# Designing a minibinder against a YdhG-like protein

The target was a YdhG-like domain-containing protein from Bacillota.

Target sequence: MMKTEFKSVDQYIENCPPEQQAVLREVRKIIHDTIPEAQEKISYDMPTFELFGGNVIHFAANKAHLGIYPGAAAIVAFAEKLSVYKTTKGAIQIPYTEPLPKQLIEEITEFCAHEREEKYKNKKR

Starting binder sequence: SKYPKEDVERLNKILKEDADARYLFMKATEAAEKLGKLDEFMAKAMALAGAGGTSEEHKALFTKMIDLQ

Predicted complex (target, then binder):
């Protein structure tokens, strides 16, 4: 279960129920390995990956599912591959009873990182 | 505060217990600020909380605000 003020992703995961910790470490590793240059932080009490001073992607534990929050553009871009999951505006729900879709998470993370980089370049012009 | 304490507490409980709702609330707040509708949005969110709105009903409200952008 989530706490209201965490200083690090390690602290966040350690304060989640033990049965959720393995999947949280797994998604953290998938995202980290995809964008190893990103910084980790906590934003809105959620683990967050940051590039160019802006948020790339979030994840969080809910009661019955892992939440991944790549933002609305990614949900639209990956709509067909995401059809087997419940989604809301900007959020993907992956039940704890299902394995993580590693390749799909890698692809979404790359999309979000590219989007963040493009926003950074356009703001500097 | 501007809103009944009990309504604020109900909304905060939803946001603490549902990370999907929390994410959508923050995005909805950002959208409402850009559109100059923050007071209207907050009033609707508090009224729904005070009426016993579920997390799903709140997520629907937040999504509607985001979609106005």
């Amino acid at each position: 279960m989530m706490k209201t003020e965490f200083k690090s992703v390690d602290q966040y995961i350690e304060n989640c129920p033990p049965e959720q910790q393995a999947v949280l470490r797994e998604v953290r590793k998938i995202i980290h390995d995809t964008i190893p240059e990103a910084q980790e932080k906590i934003s809105y009490d959620m683990p967050t990956f940051e590039l160019f001073g802006g948020n790339v992607i979030h994840f969080a534990a809910n009661k019955a599912h892992l939440g991944i929050y790549p933002g609305a553009a990614a949900i639209v871009a990956f709509a067909e591959k995401l059809s087997v999951y419940k989604t809301t505006k900007g959020a993907i729900q992956i039940p704890y009873t299902e394995p993580l879709p590693k390749q799909l998470i890698e692809e979404i993370t790359e999309f979000c990182a590219h989007e963040r980089e493009e926003k950074y370049k356009n703001k500097k012009r | 505060s501007k809103y009944p304490k009990e309504d604020v507490e109900r909304l905060n409980k939803i946001l603490k217990e549902d990370a999907d709702a929390r994410y959508l609330f923050m995005k909805a707040t950002e959208a409402a600020e850009k559109l100059g509708k923050l007071d209207e949005f907050m009033a609707k969110a508090m009224a729904l909380a005070g009426a016993g709105g579920t997390s799903e009903e709140h997520k629907a409200l937040f999504t509607k605000m985001i979609d106005l952008q």

Every structure and binding effect described here was computed, not measured.

## Trial 1: Ala19Glu + Glu56Met

In the starting design, the first incumbent, Ala19 in helix 2 made a backbone hydrogen bond to the target's Asn62, while Glu56 in helix 4 had no lasting target contact. Computed binding went down sharply with these changes, and the variant could not be placed reliably. A larger, charged residue may fit poorly beside Asn62, but neither change was tested alone.

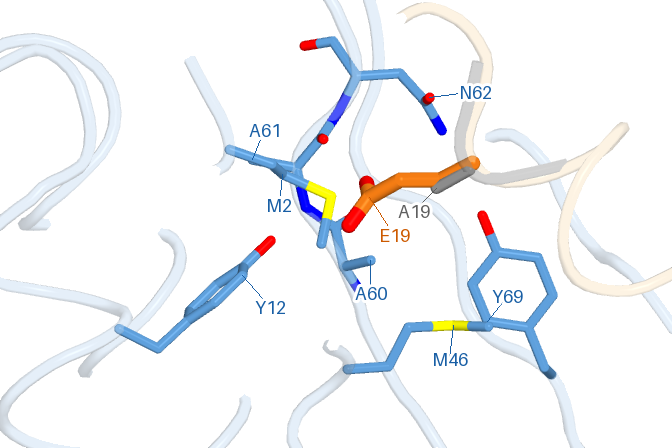
Ala19Glu laid onto the earlier pose near the target's Ala60, Ala61 and Asn62, with the old side chain gray, the new one orange and target residues blue. In every panel, a dashed line is a polar contact in that particular model; the discussion ignores those that don't recur across predictions.

## Trial 2: Lys16Ile + Asp20Glu

Lys16 in helix 1 had no stable target partner. Asp20 in helix 2 hydrogen-bonded to the target's Asn62, His65, Tyr69 and Gln93, and also met Tyr69 through packing and a backbone hydrogen bond. The variant underperformed in silico. Ile16 reached the target's Met2, while Glu20 kept the Gln93 bond and Tyr69 packing but exchanged Asn62 and His65 for Thr88 and Ala91. The extra methylene may have pushed the carboxylate beyond its partners, although Ile16 could share the blame.

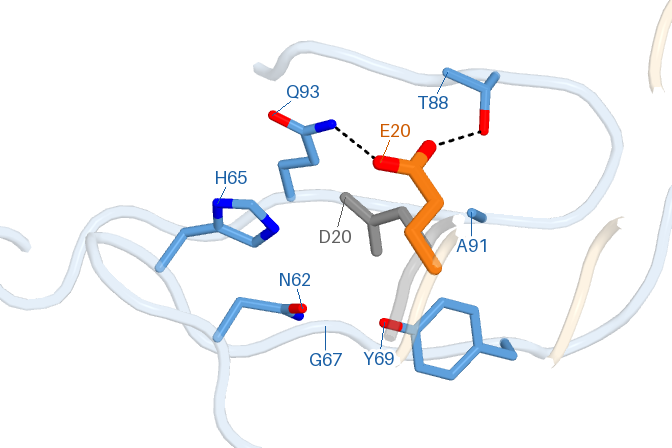
Asp20Glu among the target's Asn62, His65, Tyr69, Thr88 and Gln93.

## Trial 3: Lys64Glu

Lys64, in helix 4, made no persistent contact with the target. Reversing its charge gave a better predicted binder, which became the incumbent. Glu64 also stayed clear of the target, so direct contacts did not explain the gain.

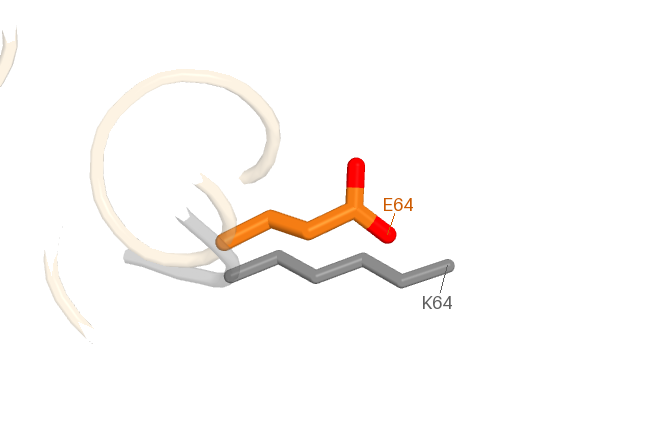
Lys64Glu, with no target residue near enough to draw.

## Trial 4: Leu24Tyr

Leu24 in helix 2 rested against the target's Lys89. With tyrosine there, the design underperformed in silico by a wide margin. Tyr24 packed against and hydrogen-bonded to the target's Thr88 instead. Lysine has a long hydrocarbon stem that suits leucine, and the new polar contact apparently could not replace that fit.

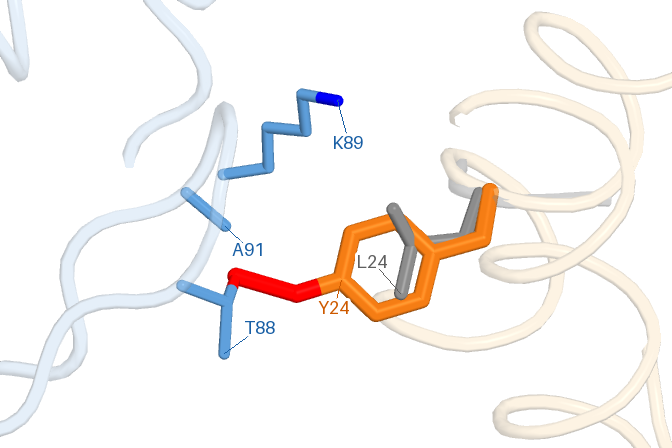
Leu24Tyr beside the target's Thr88, Lys89 and Ala91.

## Trial 5: Tyr23Arg

The ring of Tyr23, in helix 2, lay against the target's Tyr44, His58, Tyr69 and Gly90. The arginine variant was a much poorer predicted binder, and no dependable pose emerged. This largely aromatic patch probably needed a broad, rigid ring, which a flexible, charged side chain could not imitate.

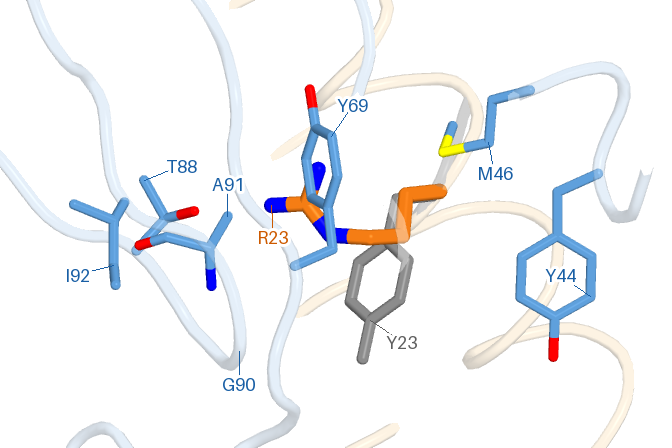
Tyr23Arg laid onto the earlier pose near the target's Tyr44, Met46, Tyr69 and Gly90.

## Trial 6: Asp20Ser

Asp20 still linked the target's Asn62, His65, Tyr69 and Gln93 through hydrogen bonds. Computed binding went down when serine replaced it. Ser20 only grazed Tyr69, suggesting that a short hydroxyl side chain could not bridge the groups that the carboxylate had reached.

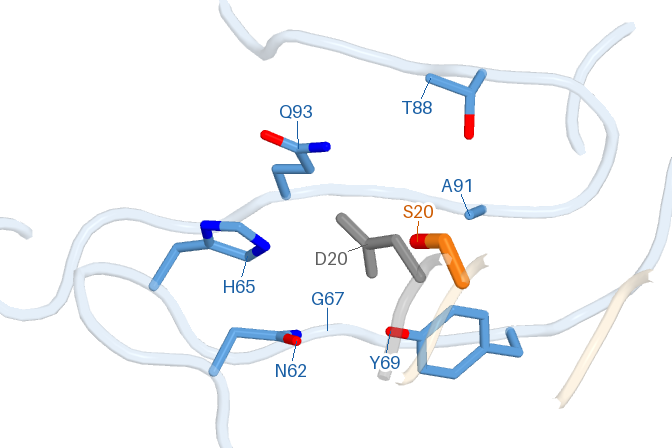
Asp20Ser with the target's Asn62, His65, Tyr69 and Gln93.

## Trial 7: Ala47Lys + Gly53Ala

Neither Ala47 in helix 3 nor Gly53 in the following loop touched the target consistently. The pair of changes outperformed the incumbent in silico and was carried forward alongside Lys64Glu. The new residues made no regular target contacts either. Alanine might have stiffened the loop, but the cause and each change's share remained unknown.

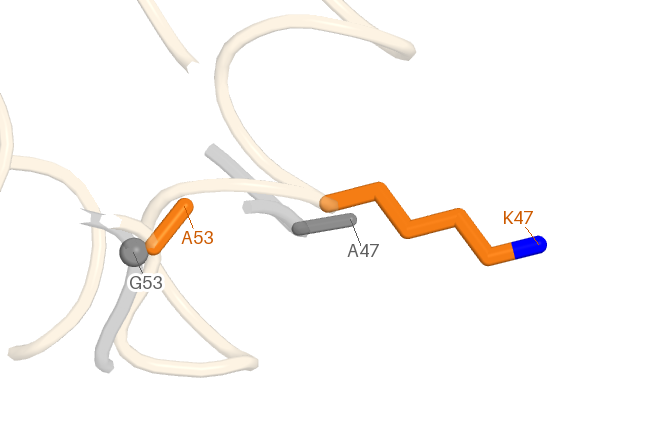
Ala47Lys + Gly53Ala, with no target residue within drawing distance.

## Trial 8: Asp20Met + Tyr23Arg

These changes replaced both Asp20, bonded to the target's Asn62, His65, Tyr69 and Gln93, and Tyr23, seated on its aromatic patch. Computed binding went down steeply, leaving the binder's placement uncertain. Methionine cannot reproduce a carboxylate's hydrogen bonds, but Tyr23Arg had already had a similar effect alone, so the cost of Met20 could not be judged.

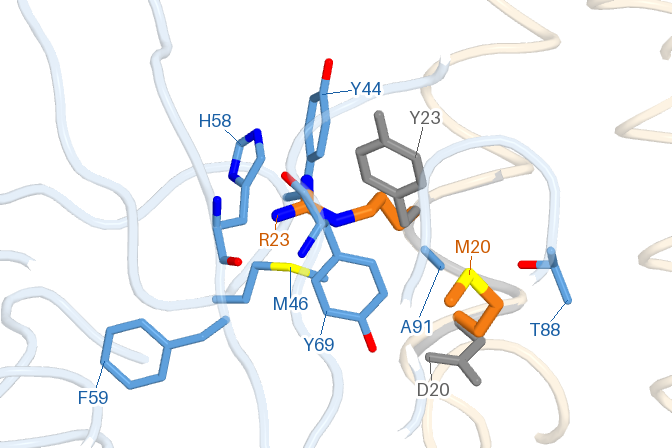
Asp20Met + Tyr23Arg laid onto the earlier pose near the target's Tyr44, Met46, His58 and Tyr69.

## Trial 9: Tyr23Thr

Here threonine replaced the ring that contacted the target's Tyr44, His58, Tyr69 and Gly90. The result was a far poorer predicted binder without a trustworthy pose. Threonine retained a hydroxyl but offered little surface. Together with the arginine result, this pointed to the ring as the likely requirement.

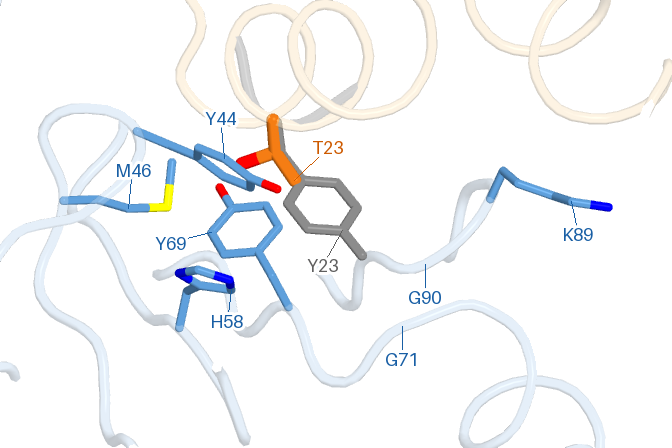
Tyr23Thr laid onto the earlier pose near the target's Tyr44, His58, Tyr69 and Gly90.

## Trial 10: Asp18Lys

Asp18, in the loop before helix 2, only brushed the target's Asn62. The lysine variant underperformed badly in silico and had no well-defined position on the target. So faint a contact hardly explained the loss. Aspartate often caps the start of a helix, and it may have steadied helix 2 this way.

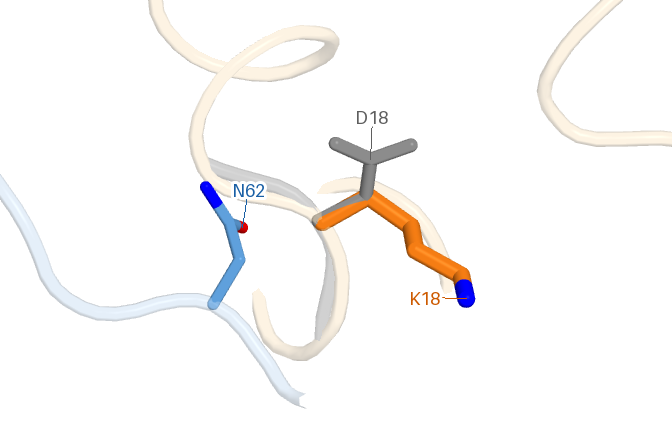
Asp18Lys laid onto the earlier pose beside the target's Asn62.

## Trial 11: Lys59Gln

Lys59 in helix 4 had no regular partner on the target. Computed binding went up with glutamine, and this variant became the incumbent, retaining the changes at positions 47, 53 and 64. Gln59 lightly touched the target's Thr88, and the binder's Met42 now packed against the target's Met1. That added packing may have helped, as might removing a positive charge from the region facing the target's Lys89.

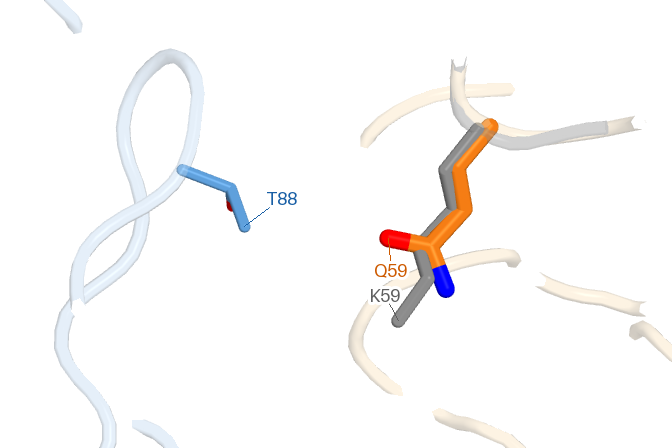
Lys59Gln near the target's Thr88.

## Trial 12: Asn12Met + Asp20Leu

Asn12 in helix 1 skimmed the target's Met1 and Met2, while Asp20 bonded to its Asn62, His65, Tyr69 and Gln93. This combination was a much poorer predicted binder. Met12 just reached Met1, and Leu20 made only a backbone hydrogen bond to Asn62. The binder's Tyr23 and Lys27 also lost their packing on the target's His58 and Tyr44, respectively. A nonpolar residue among polar partners was the likelier cause, though it was not isolated.

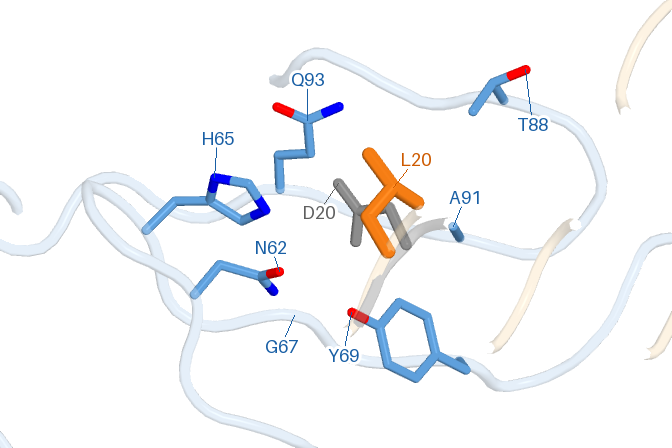
Asp20Leu among the target's Asn62, His65, Tyr69 and Gln93.

## Trial 13: Arg22Phe

Arg22 in helix 2 lay along the target's Met2 and Asp45 and hydrogen-bonded to the backbone of its Tyr44 and Asp45. Phenylalanine sent computed binding far down. Phe22 packed against Tyr44 and Asp45, but the hydrogen bonds disappeared, as did the contact between the binder's Tyr23 and the target's His58. This site seemed to need arginine's hydrogen-bond donors, which a phenyl ring lacks.

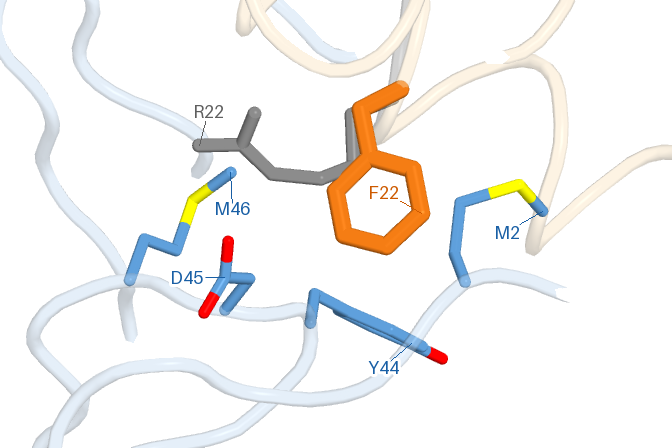
Arg22Phe with the target's Met2, Tyr44, Asp45 and Met46.

## Trial 14: Leu24Asn

Leu24, still lying against the target's Lys89, was changed to a polar residue of similar size. The variant underperformed in silico. Asn24 hydrogen-bonded to the target's Thr88 and the backbone of Lys89, while the binder's Met42 lost the target's Met1. As with tyrosine, new hydrogen bonding apparently did not repay the lost nonpolar packing.

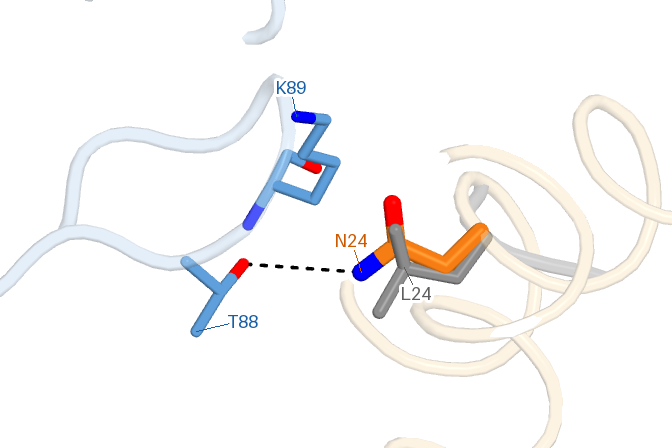
Leu24Asn next to the target's Thr88 and Lys89.

## Trial 15: Asp20Gln

A longer, neutral amide replaced Asp20, the partner of the target's Asn62, His65, Tyr69 and Gln93. The design was a poorer predicted binder. Gln20 kept bonds to Gln93 and, through a backbone contact, Tyr69, and it packed against Tyr69, Thr88 and Ala91, but it missed Asn62 and His65. The binder's Met42 and Ile66 also parted from the target's Met1 and Lys89, respectively. The resemblance to Glu20 suggested that side-chain length mattered here.

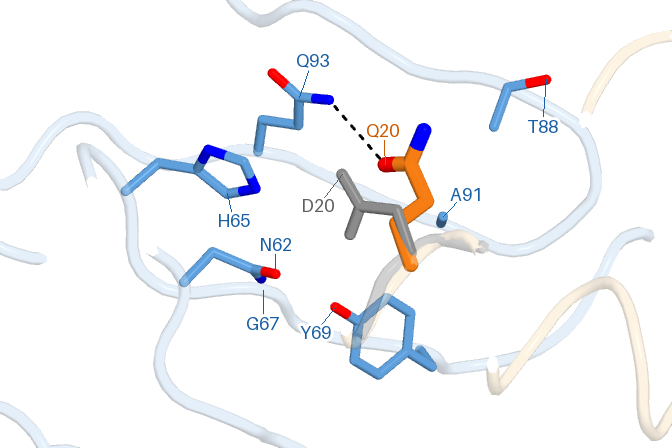
Asp20Gln amid the target's Asn62, His65, Tyr69, Thr88, Ala91 and Gln93.

## Trial 16: Phe25Tyr

Phe25 in helix 2 sat against the target's Met1. Adding a hydroxyl made computed binding go down greatly. Tyr25 had no lasting target contact. The binder's Tyr23 gained the target's Met46, but Arg22 lost its bond to the target's Asp45 backbone and Leu24 left the target's Lys89. The hydroxyl may have been hard to accommodate, shifting the helix.

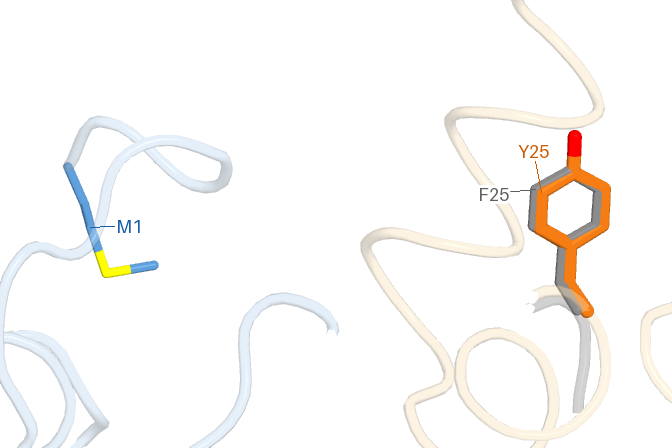
Phe25Tyr by the target's Met1.

## Trial 17: Leu24Asp + Met26Leu

In helix 2, Leu24 contacted the target's Lys89 and Met26 its Tyr44. The double variant heavily underperformed the incumbent in silico. Leu26 kept the Tyr44 contact, but Asp24 merely brushed the target's Thr88 and Gly90, forming no salt bridge with Lys89. The binder's Ile66 lost Lys89 too. Earlier trials made position 24 the likelier cause, without clearing Met26Leu.

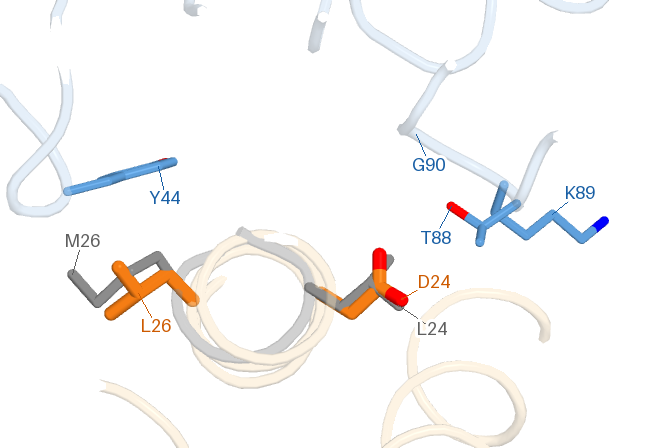
Leu24Asp + Met26Leu with the target's Tyr44, Thr88, Lys89 and Gly90.

## Trial 18: Glu17Leu

Glu17 in helix 1 made only glancing contact with the target's Asn62. Computed binding was essentially unchanged with leucine, and the incumbent stayed. Leu17 touched Asn62 just as lightly, so this peripheral position probably contributed little with either side chain.

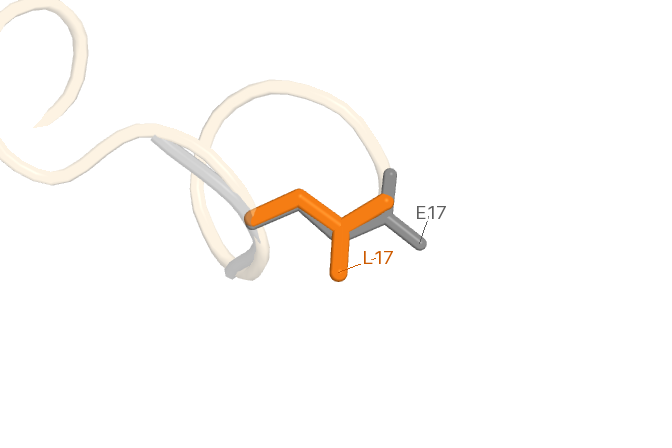
Glu17Leu, with no target residue close enough to show.

## Trial 19: Leu15Ile

Leu15 in helix 1 packed against the target's Met2. Its isomer gave a poorer predicted binder. Ile15 still contacted Met2, leaving no obvious explanation at the interface, although branching next to the backbone generally suits a helix less well.

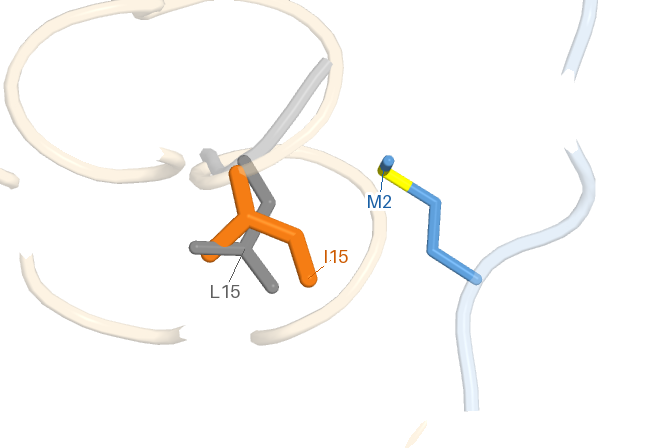
Leu15Ile beside the target's Met2.

## The final design

The best design overall came from trial 11 and carried Ala47Lys + Gly53Ala + Lys59Gln + Lys64Glu. It far outperformed the starting design in silico, and its interface was modelled with confidence.

Final binder sequence: SKYPKEDVERLNKILKEDADARYLFMKATEAAEKLGKLDEFMAKAMKLAGAGATSEEHQALFTEMIDLQ

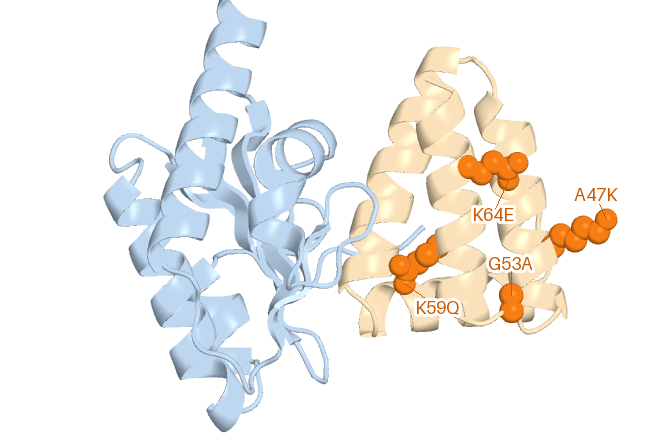
The final complex, with the target pale blue, the binder pale orange and side chains that differ from the start shown as orange spheres.

## What this target wants from a binder

The predictions favor an interface centred on binder helix 2. Position 20 calls for aspartate, a short carboxylate reaching the target's Asn62, His65, Tyr69 and Gln93. Position 23 favors tyrosine's ring against the target's Tyr44, His58, Tyr69 and Gly90, and position 22 favors arginine's donors at the target's Tyr44 and Asp45 backbone. Nonpolar side chains suit the flanks: Leu24 on the target's Lys89, Phe25 on its Met1 and Leu15 on its Met2.

Other modelled contacts were not tested individually. The binder's Ala19 bonded to the target's Asn62, Met26, Lys27 and Glu30 met its Tyr44, and Met42 met its Met1, while Ile66 packed on its Lys89 and Asp67 formed a salt bridge there.

The predictions argue against resizing binder residue 20, removing the ring at 23 or the donors at 22, adding polar groups at 24 or 25, and placing lysine at 18. All predicted gains came from positions with little or no target contact, which favors preserving the central contacts while exploring the surrounding scaffold.